Engineer: The target is a DUF3887 domain-containing protein from Cytophagales, and the site is a mostly helical surface with adjoining loops.

Target sequence: MKTILFSGILWLLAATCFGQSSDMELTNKLKEKIALACKLTDKDQIQRMQELHQTLFKKIDKTLEGPASYELVFQKPDSTLSKDLFEFIQFERLCCPWLRFQLTFSPGDGPVLLRMGDSVETKEMVYLVMELDKLPNKH

Starting nanobody: QVQLQESGGGLVQAGGSLRLSCKASGIDVSYSFVTWYRQAPGKERELVALIIGSDYPNTVDSVKGRFTISRDNVQNTVYLEMNNLKPEDTAVYYCNAIVLRFRGEYWGQGTQVTVSS

Backbone model:
């Protein structure tokens, strides 16, 4: 399955490292369910969302895990971060309309926080769909 | 033990309605990815409807506007309301749940829906 339609996740999949195949099989079934909900079908918009995802990933300083959500921390936001985050969220809401987003802007040039999810179910979907396993863990 | 029990199938004339139920035990439907599938004779099983997260229901295009999925967290039950049924909707309907935390996928036994012309 080509999953270009998933939540801005780049699905040119090289995921042959996988697995204990039961995890990969379950992951693929969940991606199929997510694709049913996705309303982002325009190729130019999909490509733009993929570019935004790559750009934003490079700017993430750490990921905080909560009981019902994940929170991305942008410790030193640059001049384009806010516009990129708004655009990213607009595309993600077309593909993942079931997902809650919360942006927090600290005073001045302080950190920007992006919280995603509002339940155990959606938290685990965020981890999978946003490929958070590929980000540097907090230490 | 996890169990999914479908009910509500039967024989109905075209244009009629049925409400399928999927009652769960051993898992909490509010923390599960619950999906309705169907399988017509001689065809592959196909996804029909799902409900995700904060009760966001979705249906495939072929049943959009006719089928509605919903969830009752108190009864731990997921429903499929089927209206304006057509002979092409004849199939065995299955409830499926995926629970990532348990790394489990669970199926009900299926319930037959037969739509006569």
């Amino acid at each position: 399955m080509k999953t270009i339609l998933f939540s801005g996740i780049l699905w040119l999949l090289a995921a042959t490292c996988f697995g204990q195949s039961s995890d990969m099989e379950l992951t693929n079934k969940l991606k199929e369910k997510i694709a049913l909900a996705c309303k982002l079908t325009d190729k130019d918009q999909i490509q733009r969302m993929q570019e935004l995802h790559q750009t934003l990933f490079k700017k993430i300083d750490k990921t905080l895990e909560g009981p019902a959500s994940y929170e991305l921390v942008f410790q030193k936001p640059d001049s384009t971060l806010s516009k990129d985050l708004f655009e990213f969220i607009q595309f993600e809401r077309l593909c993942c309309p079931w997902l809650r987003f919360q942006l927090t802007f600290s005073p001045g040039d302080g950190p920007v926080l992006l919280r995603m999810g509002d339940s155990v179910e959606t938290k685990e979907m965020v981890y999978l769909v946003m490929e958070l396993d590929k980000l540097p863990n907090k230490h | 033990q996890v169990q999914l029990q479908e009910s509500g199938g039967g024989l109905v004339q075209a244009g009629g309605s049925l409400r399928l139920s999927c009652k769960a035990s051993g898992i909490d439907v509010s923390y599960s990815f619950v999906t309705w599938y169907r399988q017509a004779p001689g065809k592959e099983r196909e996804l029909v409807a799902l409900i995700i997260g904060s009760d966001y229901p979705n249906t495939v295009d072929s049943v959009k506007g006719r089928f509605t999925i919903s969830r009752d967290n108190v009864q731990n039950t997921v429903y499929l309301e089927m209206n304006n049924l057509k002979p092409e909707d004849t199939a065995v309907y299955y409830c499926n749940a995926i629970v990532l935390r348990f790394r489990g996928e669970y199926w009900g036994q299926g319930t037959q829906v037969t739509v006569s012309s």

How do they meet?

Analyst: Numbering sequentially along each chain, the binder's CDR loops cover target L26, L30, W98 and M125, amid charged target residues including K29, K33 and E121. All structures and binding effects here are computed, and experiments might show otherwise. Each variant is compared with the parent, the best design so far, and only improvements carry forward.

Engineer: What does E to K at position 105, in CDR3, do?

Analyst: The calculation disfavors it. Binder E105 forms a salt bridge with target K29, whereas the variant has no reliable pose. Lysine plausibly turns that attraction into repulsion.

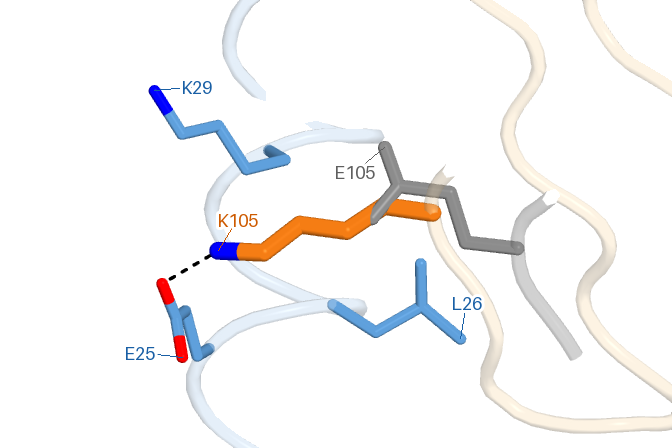
E to K at position 105 near target L26 and K29, with the old side chain gray, the new orange and target residues blue. The close-ups each come from a single predicted structure, whose polar contacts are dashed; the text goes by what most predictions agree on, which may be fewer bonds.

Engineer: And Y to R at position 31 with S to L at position 32, in CDR1?

Analyst: A predicted gain, making this the parent. Binder Y31 rested on target V120; the arginine only grazes target E121, and the leucine has no lasting partner. Neighboring binder F33 gains target K33 and I34, so the benefit may be indirect.

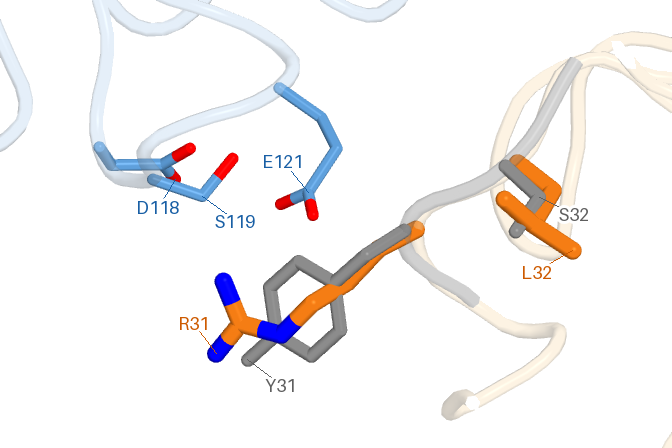
Y to R at position 31 and S to L at position 32 near target S119 and E121, with the old binder overlaid on the new pose.

Engineer: How about I to E at position 52, in CDR2, with L to Y at position 100, in CDR3?

Analyst: It underperforms badly in silico. Binder I52 lay against target W98, and binder L100 against target L26, L30 and E124; now no dependable pose emerges. Charge beside the tryptophan, or a bulky ring between helices, could be responsible.

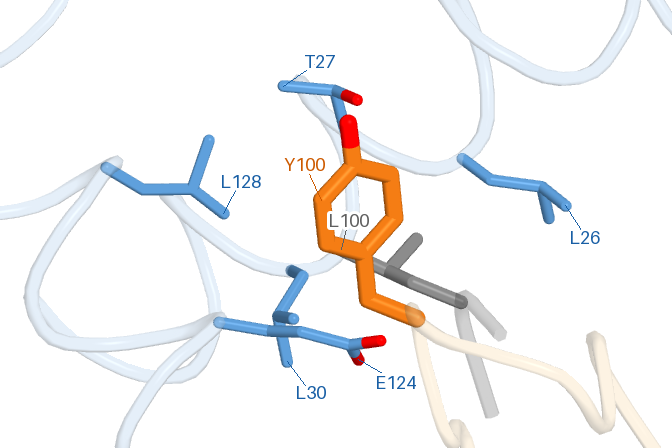
L to Y at position 100, overlaid on the parent's pose near target L26, L30 and E124.

Engineer: R to L at position 31 alone?

Analyst: Predicted binding is essentially unchanged, so arginine stays. Leucine gives up the faint touch on target E121, suggesting that this side chain contributes little in the current pose.

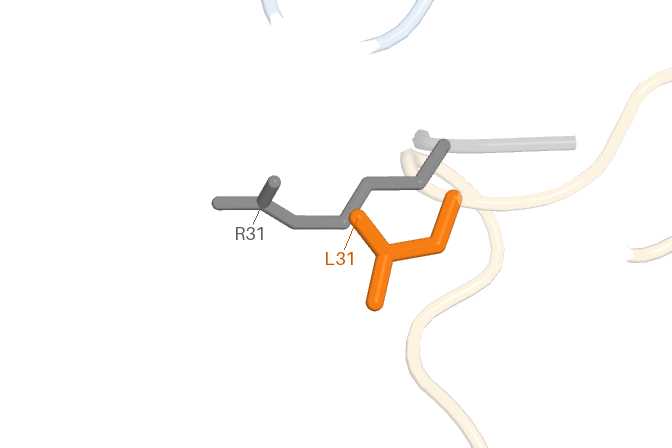
R to L at position 31, with the old binder overlaid on the new pose and no target residue close enough to draw.

Engineer: What about F to I at position 33, in CDR1, with I to R at position 98, in CDR3?

Analyst: That is expected to be a much weaker binder. The phenylalanine covered target L30, K33, I34 and M125, and binder I98 met target L26, K29 and K33. The variant cannot be placed confidently, perhaps because it loses aromatic packing while bringing positive charge toward lysines.

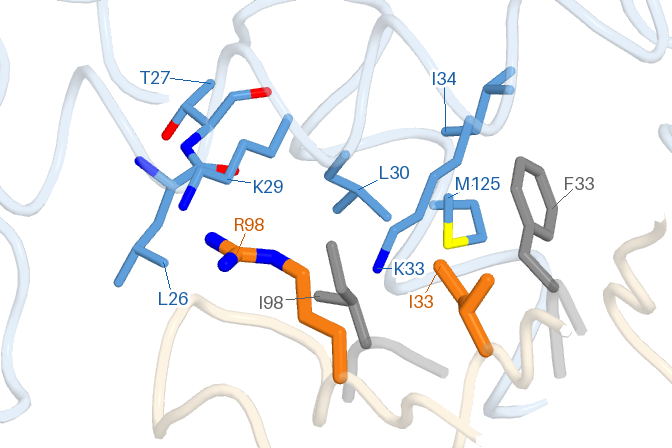
F to I at position 33 and I to R at position 98 near target K29, L30, K33 and M125.

Engineer: Y to F at position 56, in CDR2, plus L to I at position 100?

Analyst: The pair is predicted to be tolerated, without benefit. Phenylalanine still lies against target P97 and W98 but lacks the hydroxyl that bonded to the proline's backbone. Isoleucine keeps target E124 while releasing target L26 and L30.

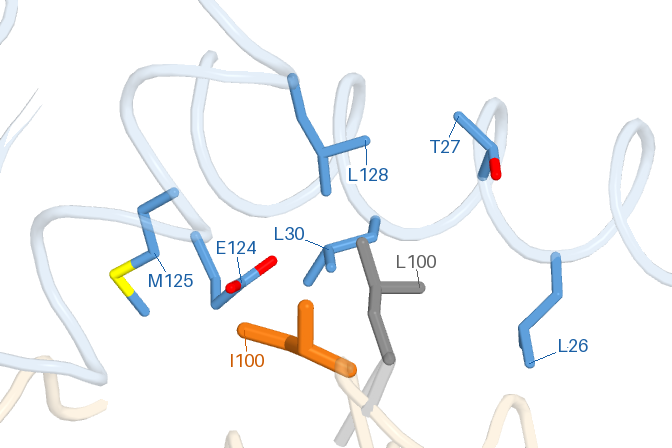
L to I at position 100 near target L26, L30 and E124.

Engineer: N to W at position 58, in CDR2, and E to W at position 105?

Analyst: A large predicted loss. The asparagine hydrogen-bonded to the backbone of target L36, and the glutamate paired with target K29. No convincing pose remains; large rings probably substitute poorly for these polar links.

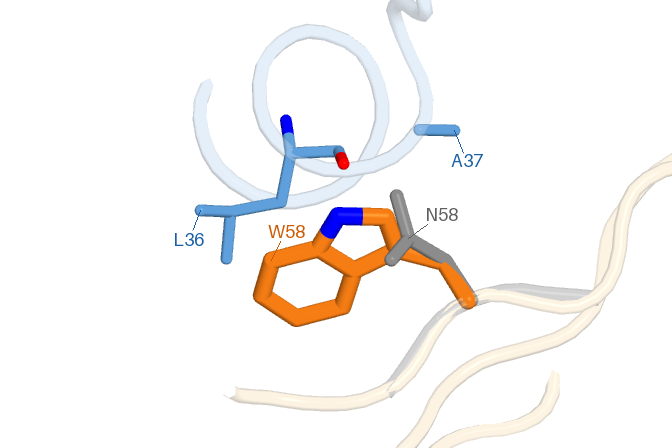
N to W at position 58, overlaid on the parent's pose near target L36 and A37.

Engineer: What follows from Y to V at position 56 with R to Y at position 103, in CDR3?

Analyst: Weaker binding is expected. Valine removes the ring beside target P97 and W98, and tyrosine cannot reproduce the arginine's salt bridge to target D23. Either could matter, and the new pose is uncertain.

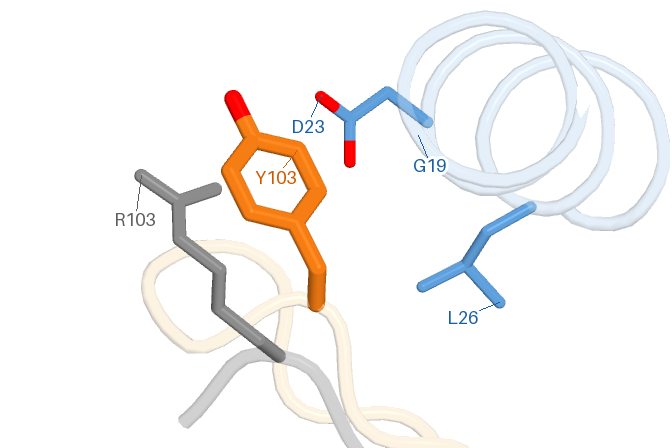
R to Y at position 103 near target D23 and L26.

Engineer: Y to E at position 56 with N to H at position 96, in CDR3?

Analyst: The calculation finds them about neutral. Glutamate leaves target P97 and W98 and merely brushes target K39, while histidine preserves the hydrogen bond to target K33. The ring at position 56 therefore seems dispensable here.

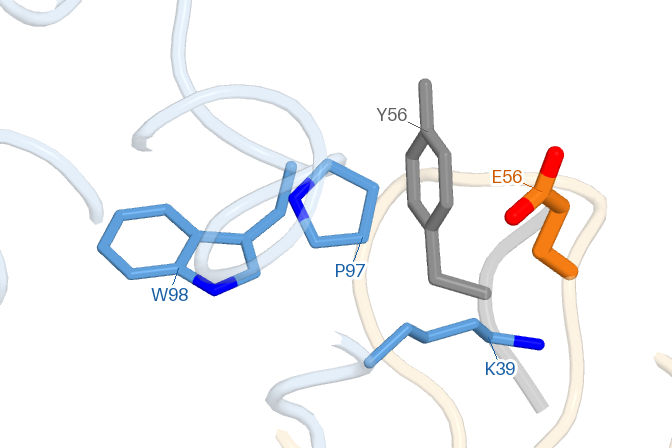
Y to E at position 56 near target K39, P97 and W98.

Engineer: G to P at position 53, in CDR2, with L to I at position 100?

Analyst: This variant is strongly favored by the calculation and becomes the parent. The pose shifts, and where glycine had no stable contact, proline sits against target E121 and M125. Isoleucine trades target L26 for M125, keeping target L30 and E124. Proline may fill a gap and stiffen the loop. The isoleucine's earlier neutral pairing points toward proline, though neither substitution is isolated.

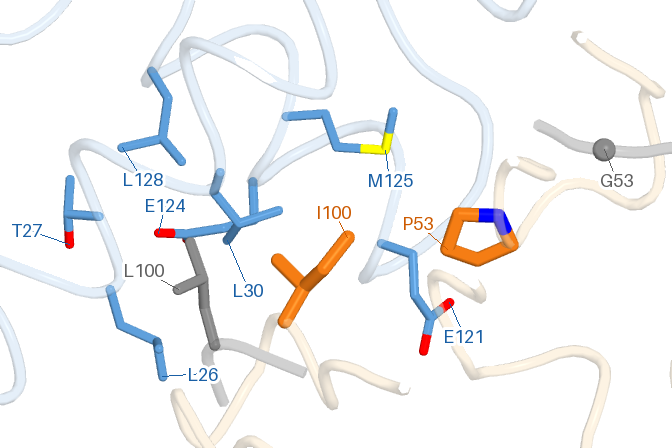
G to P at position 53 and L to I at position 100 near target L30, E121 and M125.

Engineer: P to T at position 53 with Y to F at position 56?

Analyst: Together they are predicted to be very damaging. Threonine keeps target E121 but loses target M125, while phenylalanine retains target P97 and W98. Since phenylalanine was tolerated before, losing proline is the likelier cause.

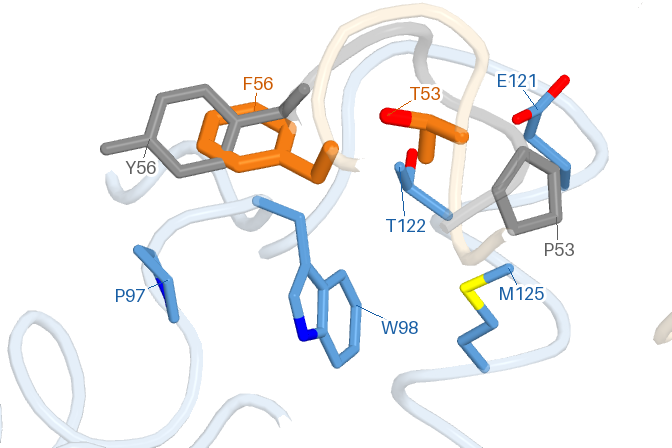
P to T at position 53 and Y to F at position 56 near target P97, W98, E121 and M125.

Engineer: S to V at position 54, in CDR2?

Analyst: It outperforms the parent in silico and replaces it. Serine only skimmed target W98 and T122, whereas valine settles against the tryptophan. A compact nonpolar group plausibly suits that ring better than a hydroxyl.

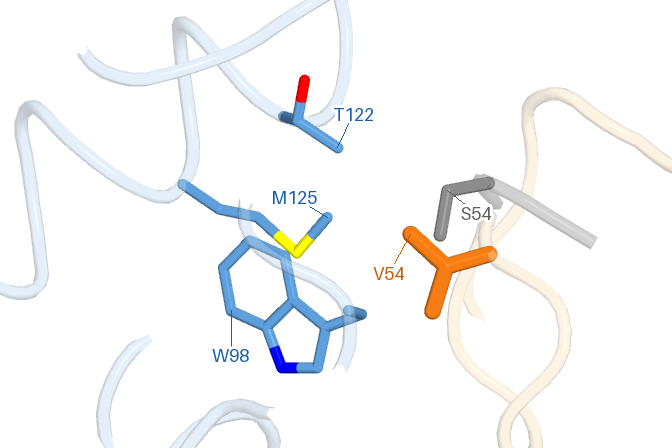
S to V at position 54 near target W98 and T122.

Engineer: And V to M at position 54?

Analyst: The calculation strongly disfavors it. Methionine keeps target W98 and adds target T122 and M125, but binder R31, I52 and I100 lose target E121, A37 and L30, respectively. The longer chain may disturb the surrounding fit.

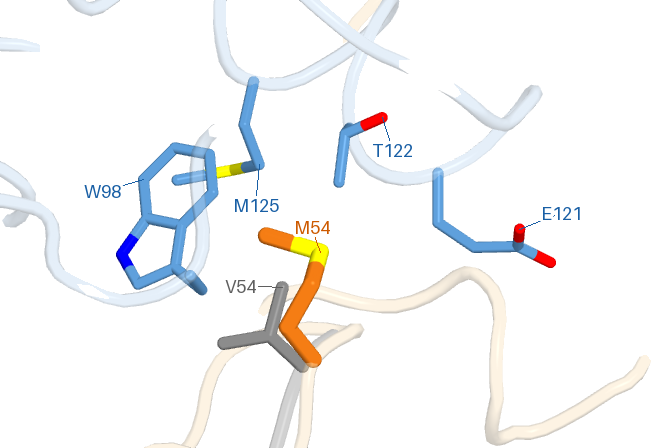
V to M at position 54 near target W98, T122 and M125.

Engineer: L to F at position 50, in CDR2, with I to L at position 100?

Analyst: Much weaker binding is predicted. Position 50 moves from target K33 to L36 and A37, and position 100 loses target E121 and E124. Binder F33 also leaves target M125, so the altered shapes may unseat the central packing.

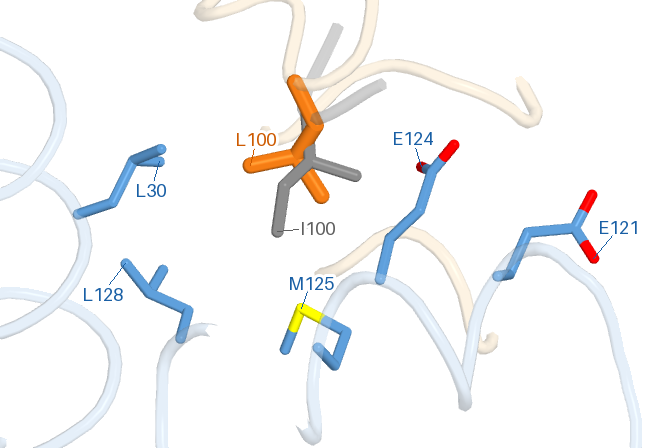
I to L at position 100 near target L30, E121, E124 and M125.

Engineer: L to Y at position 50 with P to M at position 53?

Analyst: This underperforms by a wide margin in silico. Tyrosine meets target A37 instead of K33, methionine misses target M125, and binder V54 loses target W98. Extra bulk and a looser loop are both possible causes.

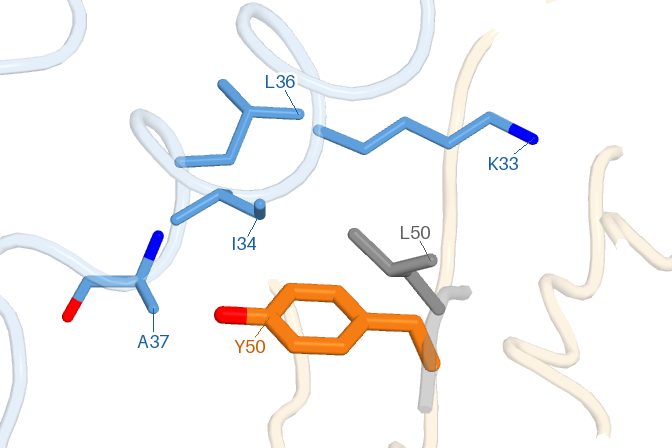
L to Y at position 50 near target K33, L36 and A37.

Engineer: F to L at position 33 with N to A at position 58?

Analyst: The predicted loss is large. Leucine reaches only target K33, where phenylalanine spanned target L30, I34 and M125. Alanine touches target A37 but cannot keep the asparagine's hydrogen bond, which in this parent goes to target K39. Both losses may contribute.

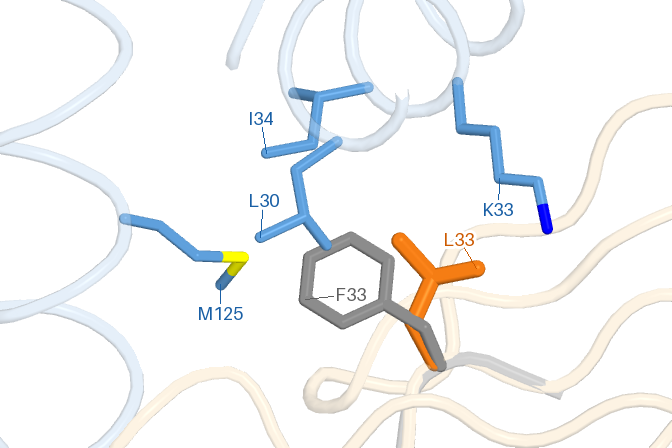
F to L at position 33 near target L30, K33, I34 and M125.

Engineer: Which design is best overall?

Analyst: The one carrying R31, L32, P53, V54 and I100. Its modelled interface is confident, and it is expected to be a far stronger binder than the start.

Final sequence: QVQLQESGGGLVQAGGSLRLSCKASGIDVSRLFVTWYRQAPGKERELVALIIPVDYPNTVDSVKGRFTISRDNVQNTVYLEMNNLKPEDTAVYYCNAIVIRFRGEYWGQGTQVTVSS

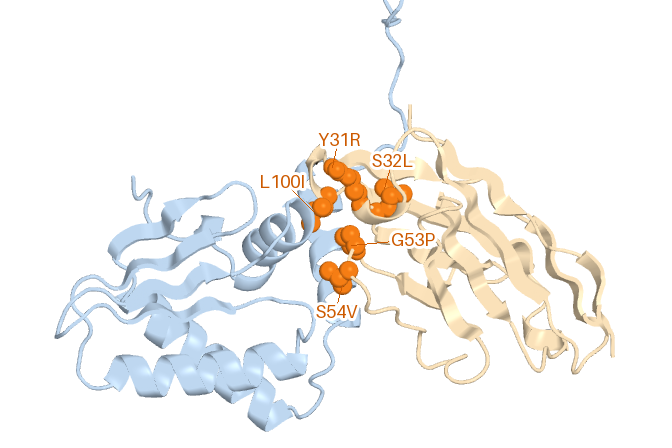
The whole final complex, with the target pale blue, the binder pale orange and substituted side chains as orange spheres.

Engineer: What does this target want from a binder?

Analyst: The predictions favor closely fitted nonpolar side chains over target L30, M125 and W98: an aromatic ring at binder position 33, isoleucines at 52, 98 and 100, proline at 53 and compact valine at 54. Around them, they favor an acid at position 105 facing target K29, and the preferred models keep hydrogen bonds from binder T35 and N96 to target K33. Position 56 appears more forgiving.

They disfavor lysine at 105 and a long methionine at 54. Paired substitutions, where the cause is less certain, also argue against charge at 52 or 98 and aromatic bulk at 50, 58, 100 or 105.